# Shaping a minibinder for an LprI-like domain

Target sequence: MKYLALILLLICPALAQDEHPIDVQFDKDIDKNSSTHGMVAAYEKALKSWDKELNKHYQKLMAGLDTAGKANLKDSQRAWIVYRDKEIHNIVEYYAKVEGTMFRAISAAARTNLTKNRALSLSYMADFVEIREK

Starting binder sequence: MSPEEMYRRALEEVEEAARRDSGASEEIRRLGRKMRAVAEVGFDSLPRALQRLALSYFMRKLEKALEEGNSADRRIARKLLEQLREVYRAV

Predicted complex (target, then binder):
Amino acid sequence: MKYLALILLLICPALAQDEHPIDVQFDKDIDKNSSTHGMVAAYEKALKSWDKELNKHYQKLMAGLDTAGKANLKDSQRAWIVYRDKEIHNIVEYYAKVEGTMFRAISAAARTNLTKNRALSLSYMADFVEIREK
Amino acid sequence: MSPEEMYRRALEEVEEAARRDSGASEEIRRLGRKMRAVAEVGFDSLPRALQRLALSYFMRKLEKALEEGNSADRRIARKLLEQLREVYRAV
Repeated sequence: MKYLALILLLICPALAQDEHPIDVQFDKDIDKNSSTHGMVAAYEKALKSWDKELNKHYQKLMAGLDTAGKANLKDSQRAWIVYRDKEIHNIVEYYAKVEGTMFRAISAAARTNLTKNRALSLSYMADFVEIREK
Repeated sequence: MSPEEMYRRALEEVEEAARRDSGASEEIRRLGRKMRAVAEVGFDSLPRALQRLALSYFMRKLEKALEEGNSADRRIARKLLEQLREVYRAV
């Protein structure tokens, strides 16, 4: 039940079509420079913004959770960081062997999505932290 | 059908065709692997400019295979090119 709701929340942002300010800026950056180099730069900028967004939501959760919840979230975030670093390495190595300059942009998209998806997941949990049972 | 689902179906078809047809060239097999590399990111997660760039890249390779490839490559390219043109129109 709880995991189904979380999965639906992760899917909903993509289906809702409301644009997050970071996505708005990313689209503007792509419109300004849609070359492969320009797309990579836009992804790297978006990644930095999603990292800040992620940390903001993490802090909100830490402020609102009880002691057990804080411990659980810290453990989850620590595991996610380990996963993120390993998967970034996997992504870099995988796409480095794919011929075609566009795959530099594909690699950047894959790496950015890791942080974006986590930021959105934490955002949805943060929205519920005040209305769930104490 | 969403562009993501259409792309995934096209990917699965090229992979199956390459497995079934021993005459399929290494260039067709490499094309399939590149299509899978894009799918690993999620086709629907890419900006429209990148979706179009990837589709144009694949369609150009298939057009070359249709013109210059062996008989197996031409059979695969004809079918797959039609599918990717449909994806391109949908994005």

The target is a Verrucomicrobiales protein containing a lysozyme inhibitor LprI-like N-terminal domain. The site is mostly helical and hydrophobic, including Phe26, Met39, Tyr43, Tyr95, Met102, Phe103 and Ile106, with acidic Glu99 in a loop. The 91-residue binder meets it with helices 2 and 3 and the loop between them. All structures and binding effects here are computed, not measured.

## 1. A37G

What does A37G do in helix 2? It is predicted to be tolerated, and the starting design stays. The binder's backbone hydrogen bond to target Tyr95 disappears and some nearby packing loosens. Binder Tyr57 gains contacts with target Glu99 and Phe103, perhaps compensating.

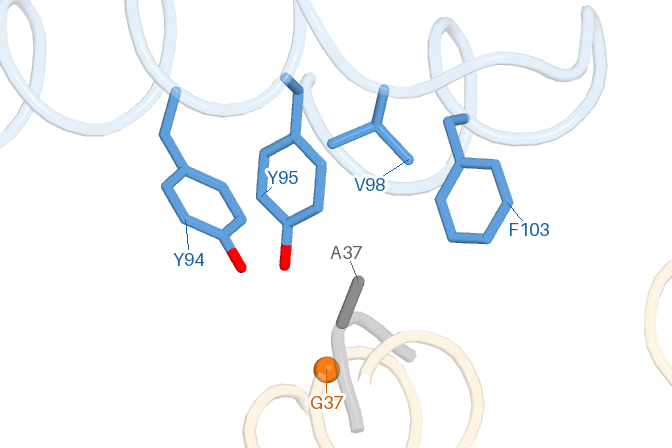
A37G near target Tyr95, Val98 and Phe103, with the old side chain gray, the new orange and target residues blue. In every panel, a dashed line is a polar contact in that particular model; the discussion ignores those that don't recur across predictions.

## 2. A49L, L50W and F58Y

How do A49L, L50W and F58Y fare in helix 3? The candidate ranks worse, with no reliable pose. Binder Leu50 originally rests against target Met39, Ala105 and Ile106, and Phe58 against Met102. Tryptophan may be too bulky, but three simultaneous mutations leave the cause open.

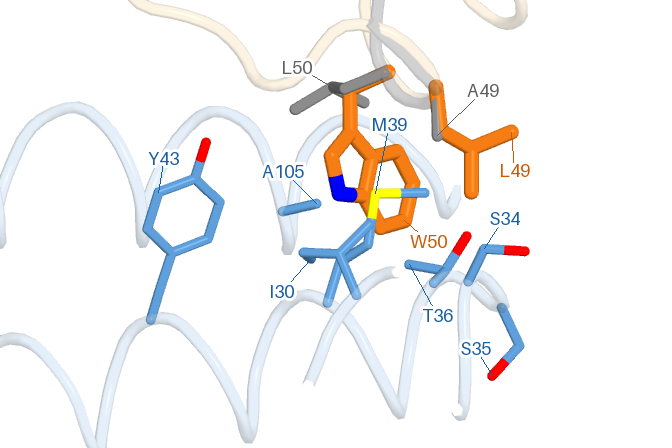
L50W and A49L overlaid on the earlier pose, near target Ile30, Met39 and Tyr43.

## 3. R33L, L53G and A54Y

What follows from R33L in helix 2 with L53G and A54Y in helix 3? The predicted effect is negative, and placement becomes uncertain. Binder Arg33 has no steady contact, whereas Leu53 and Ala54 both touch target Met102. Glycine could weaken the helix, or tyrosine could crowd the methionine.

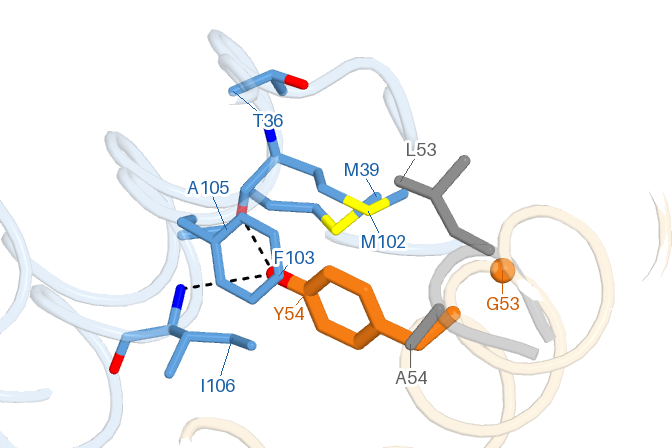
A54Y and L53G near target Met39, Met102 and Phe103.

## 4. V38N

How does V38N in helix 2 compare? It is predicted to be damaging, leaving no dependable pose. Binder Val38 lies against target Phe103, and a polar amide probably suits that aromatic ring poorly.

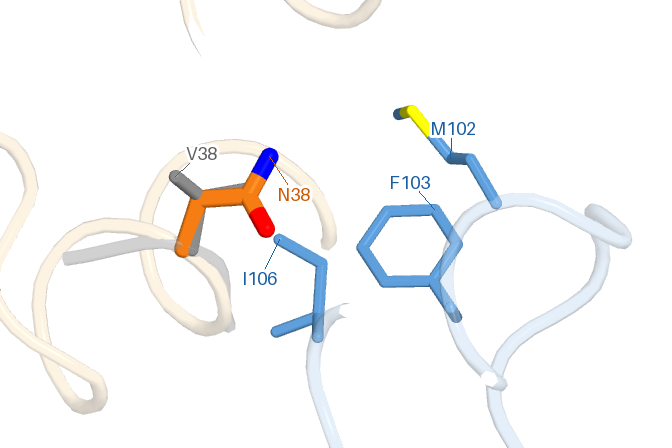
V38N overlaid on the earlier pose, near target Met102, Phe103 and Ile106.

## 5. K34Q and L53Q

What about a glutamine in each interface helix, K34Q and L53Q? The pair ranks better and becomes the best design so far. Like the lysine, binder Gln34 hydrogen-bonds to the backbone of target Glu99 and touches Phe103, though it no longer packs against Glu99. Position 53 trades packing on target Met102 for a hydrogen bond to Thr36. Either mutation could be responsible.

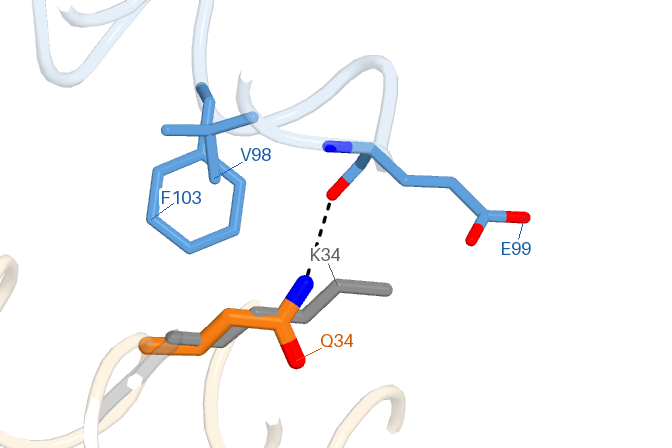
K34Q beside target Val98, Glu99 and Phe103.

## 6. P47A

What does P47A do in the connecting loop? It is predicted to be advantageous and is kept. Binder Pro47 touches target Phe26 and Ile30; alanine retains Phe26 and adds a backbone hydrogen bond to Tyr43, plausibly using the amide hydrogen that proline lacks. Binder Ser45 also gains a hydrogen bond to target Asn113.

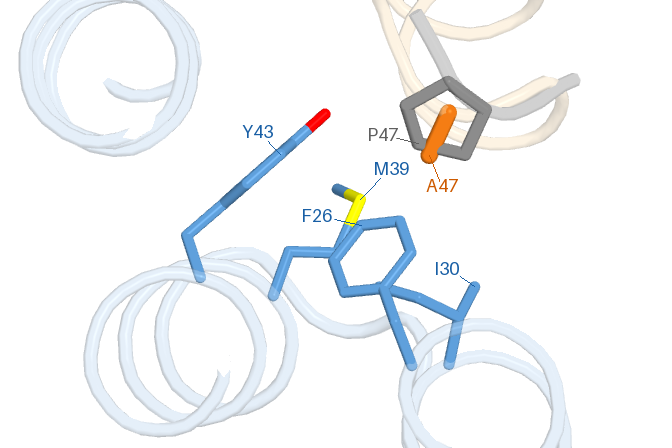
P47A beside target Phe26, Ile30 and Tyr43.

## 7. Q34H, A47L and A54K

How do Q34H, A47L and A54K fare across the interface? The candidate ranks far worse and cannot be placed reliably. The replaced residues contact target Glu99 and Phe103, Phe26 and Tyr43, and Met102, respectively. Crowding in the loop or a charge beside methionine could contribute, but neither is isolated.

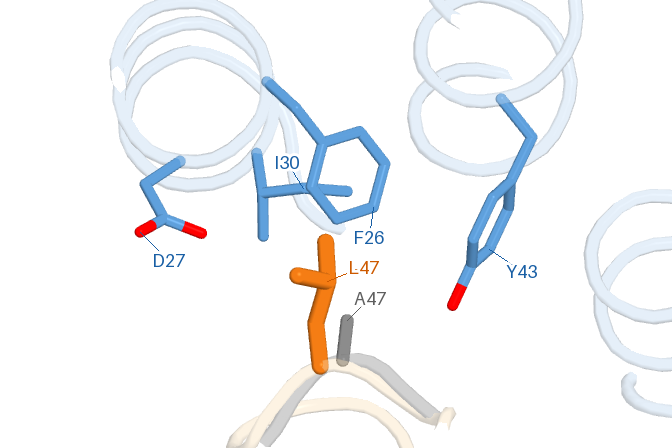
A47L overlaid on the earlier pose, near target Phe26, Ile30 and Tyr43.

## 8. R30K

What comes of R30K in helix 2? The predicted effect is neutral, so it is not carried forward. Binder Arg30 only grazes target Glu99, while lysine forms a salt bridge with it. Competition from water may limit what that bridge is worth.

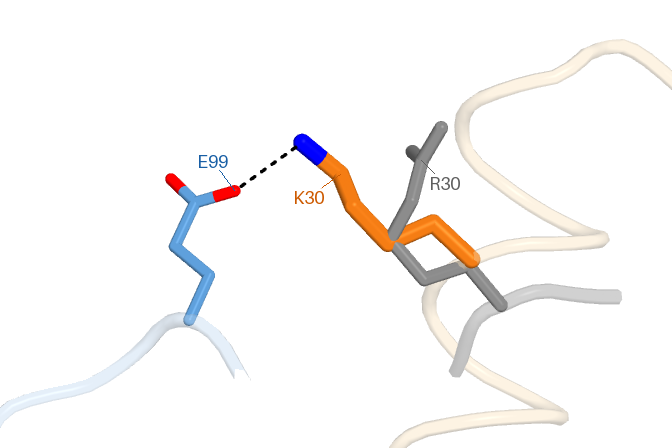
R30K beside target Glu99.

## 9. A54Q and F58N

What happens with A54Q and F58N in helix 3? They are predicted to be severely damaging, and the pose becomes unreliable. Both original binder residues lie against target Met102, so two amides probably deprive it of nonpolar cover.

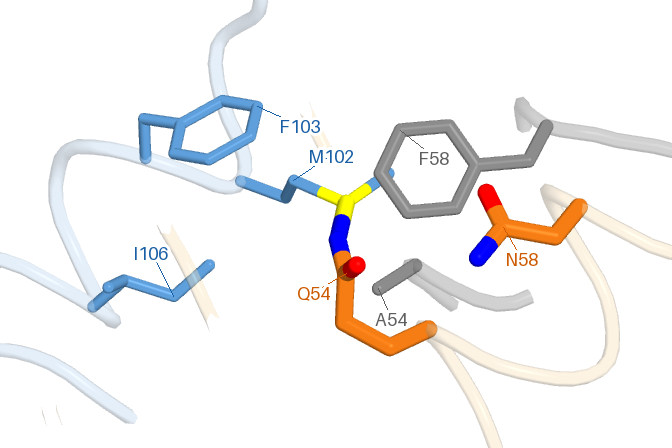
A54Q and F58N near target Met102, Phe103 and Ile106.

## 10. E40A

How does E40A in helix 2 compare? It ranks better and joins the best design so far. Both side chains merely brush target Tyr95. Binder Ala37 gains packing on target Phe103, while Val41 loses Tyr95. These shifts offer no clear explanation, though alanine may stabilize the helix.

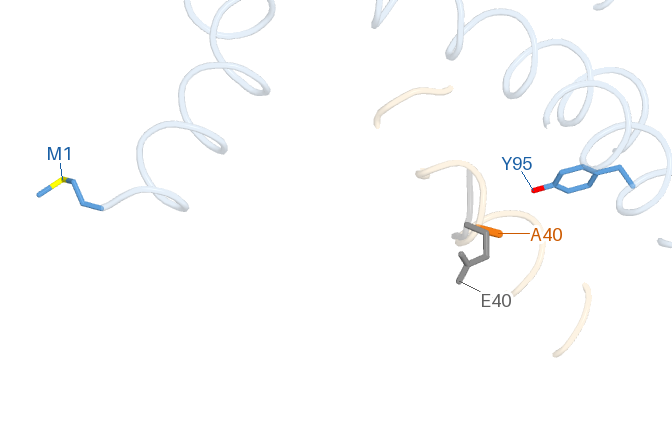
E40A near target Tyr95.

## 11. L50I

What does L50I do in helix 3? The predicted effect is strongly negative. Binder Leu50 nestles among target Met39, Tyr43, Ala105 and Ile106; isoleucine keeps only Met39 and Tyr43. Binder Ala47 also loses its hydrogen bond to Tyr43. Isoleucine branches nearer the backbone, so shape appears to matter beyond hydrophobicity.

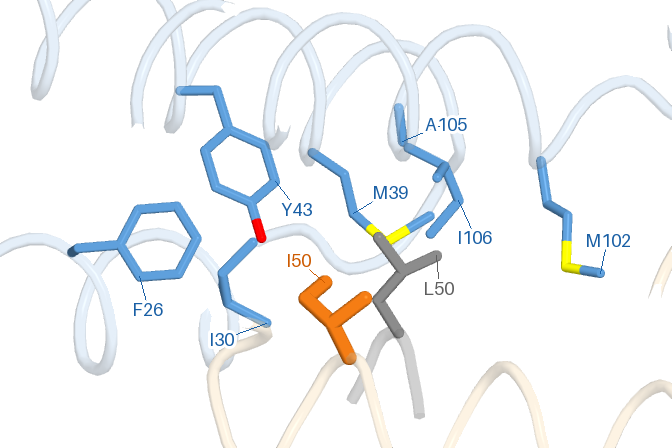
L50I among target Met39, Tyr43, Ala105 and Ile106.

## 12. Q34N, Q53R and A54L

What follows from Q34N, Q53R and A54L in the interface helices? The candidate ranks far worse. The shorter binder Asn34 keeps target Phe103 but loses the hydrogen bond to Glu99. Binder Gln53 by now only skims the target, whereas arginine reaches Met39 and the Ser34 backbone. Binder Leu54 adds target Ile106 to its Met102 contact, but Phe58 loses Met102. The losses may outweigh the gains, though no mutation can be singled out.

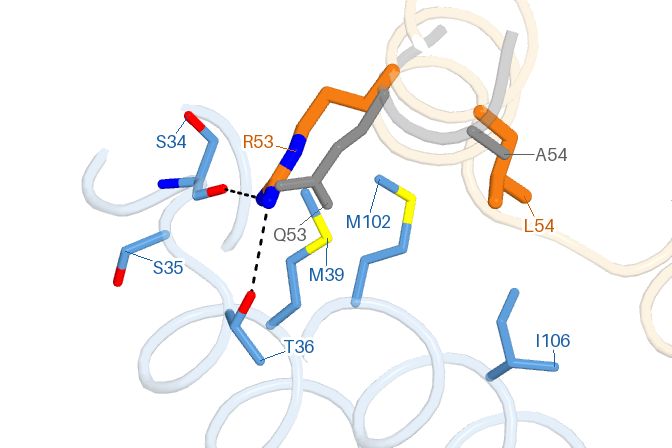
Q53R and A54L near target Ser34, Met39, Met102 and Ile106.

## 13. A47S, A49P and V87I

How do A47S in the loop, A49P in helix 3 and V87I in helix 4 fare? Together they are predicted to be highly damaging. Binder Ser47 keeps alanine's contacts and adds a hydrogen bond to target Tyr43. Pro49 packs against target Ile30, which alanine only grazes, and position 87 has no steady contact either way. The contacts do not explain the decline; backbone strain from proline is one possibility.

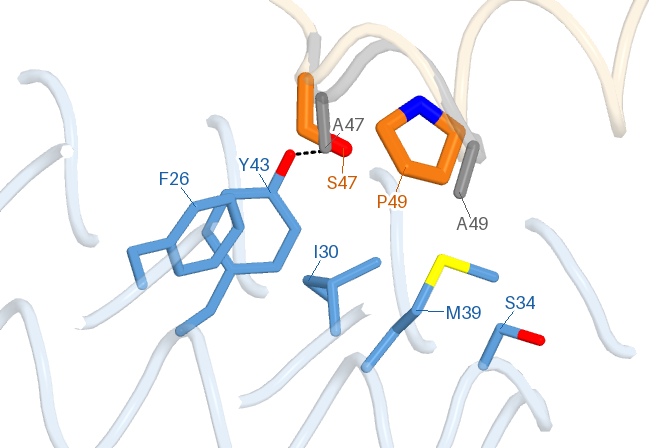
A47S and A49P near target Phe26, Ile30 and Tyr43.

## 14. Y7F, E12R and R30K

What happens when R30K accompanies Y7F and E12R in helix 1? The predicted effect is positive, and all three are kept. Binder Arg30 now packs against target Glu99 and forms a salt bridge; lysine retains just the bridge. Positions 7 and 12 make no steady target contact. Since R30K alone is neutral in an earlier design, the helix 1 mutations may help indirectly, but the contacts leave this unresolved.

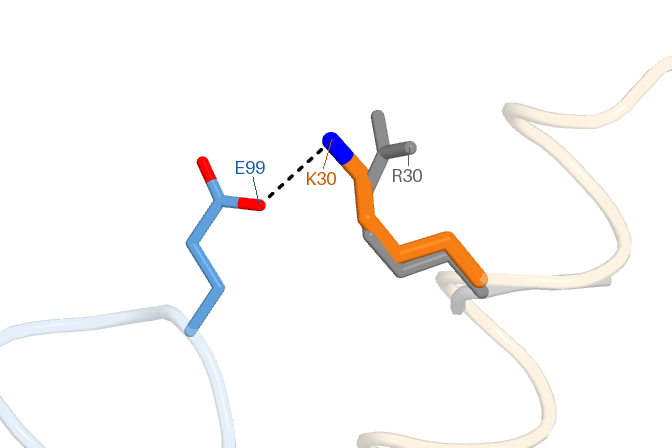
R30K next to target Glu99.

## 15. S2T

What does S2T do at the binder's N-terminus? It is predicted to be tolerated, and the best design so far is unchanged. Neither small hydroxyl side chain steadily contacts the target.

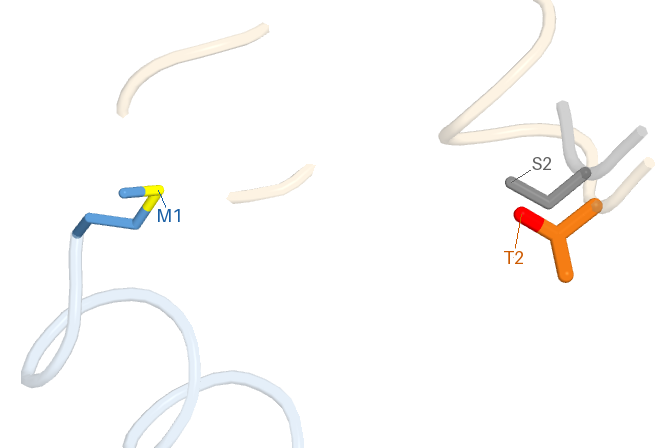
S2T shown with target Met1.

## 16. L50Q

How does L50Q in helix 3 compare? It ranks far worse. Glutamine keeps leucine's packing on target Met39, Tyr43 and Ile106 and hydrogen-bonds to Tyr43 and the Ala105 backbone. However, packing on Ala105 is lost, and binder Ala54 leaves target Met102. The new bonds probably cannot repay the cost of burying an amide.

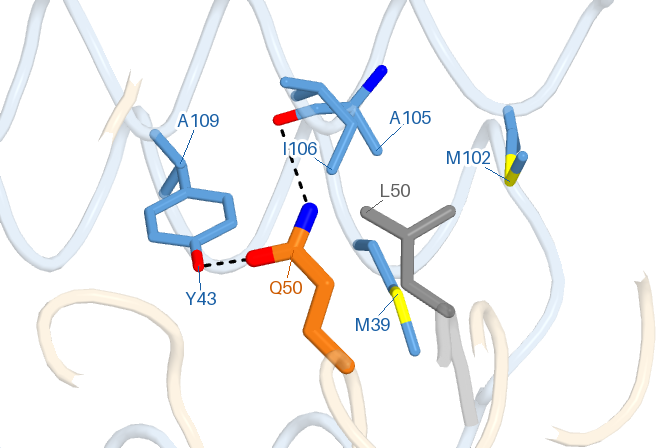
L50Q among target Met39, Tyr43, Ala105 and Ile106.

## 17. A47P

What comes of A47P in the loop? The predicted effect is strongly negative. Proline touches target Phe26 and Tyr43 but lacks alanine's backbone hydrogen bond to Tyr43. This mirrors candidate 6 and suggests that the bond matters.

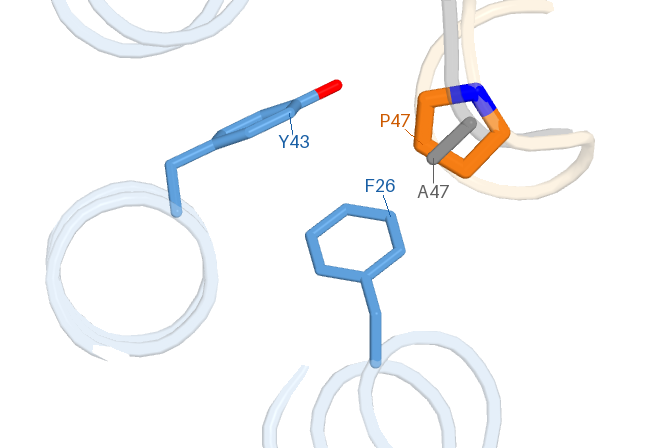
A47P beside target Phe26 and Tyr43.

## What this target wants

The best design overall is candidate 14, carrying Y7F, E12R, R30K, K34Q, E40A, P47A and L53Q. It ranks far better than the start, with a confidently predicted interface.

Final binder sequence: MSPEEMFRRALREVEEAARRDSGASEEIRKLGRQMRAVAAVGFDSLARALQRQALSYFMRKLEKALEEGNSADRRIARKLLEQLREVYRAV

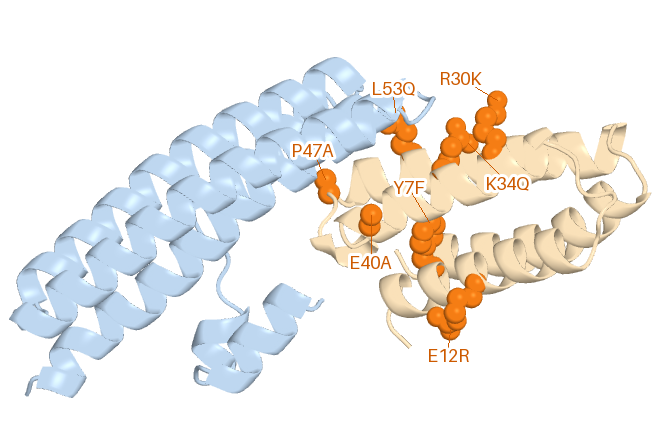
The final complex, with the target pale blue, the binder pale orange and side chains that differ from the start as orange spheres.

The predictions favor a closely fitted nonpolar center. Binder position 50 prefers leucine, among target Met39, Tyr43, Ala105 and Ile106. Binder Val38 covers target Phe103, Val41 meets Ile106 and Ala110, and Ala54, Tyr57 and Phe58 surround Met102.

Around that center, the favored design uses alanines at 37 and 47, whose backbones hydrogen-bond to target Tyr95 and Tyr43, although glycine is tolerated at 37. Binder Gln34 reaches the backbone of target Glu99, a basic residue at 30 pairs with its charge, and Ser45 bonds to Asn113. Alanine is preferred to glutamate at binder position 40.

The predictions argue against isoleucine or glutamine at 50, asparagine at 38 and proline at 47. Larger residues at 54 and polar changes at 58 also look risky, though they appear only alongside other mutations. On this surface, an extra hydrogen bond seems a poor exchange for well-fitted hydrophobic packing at the center.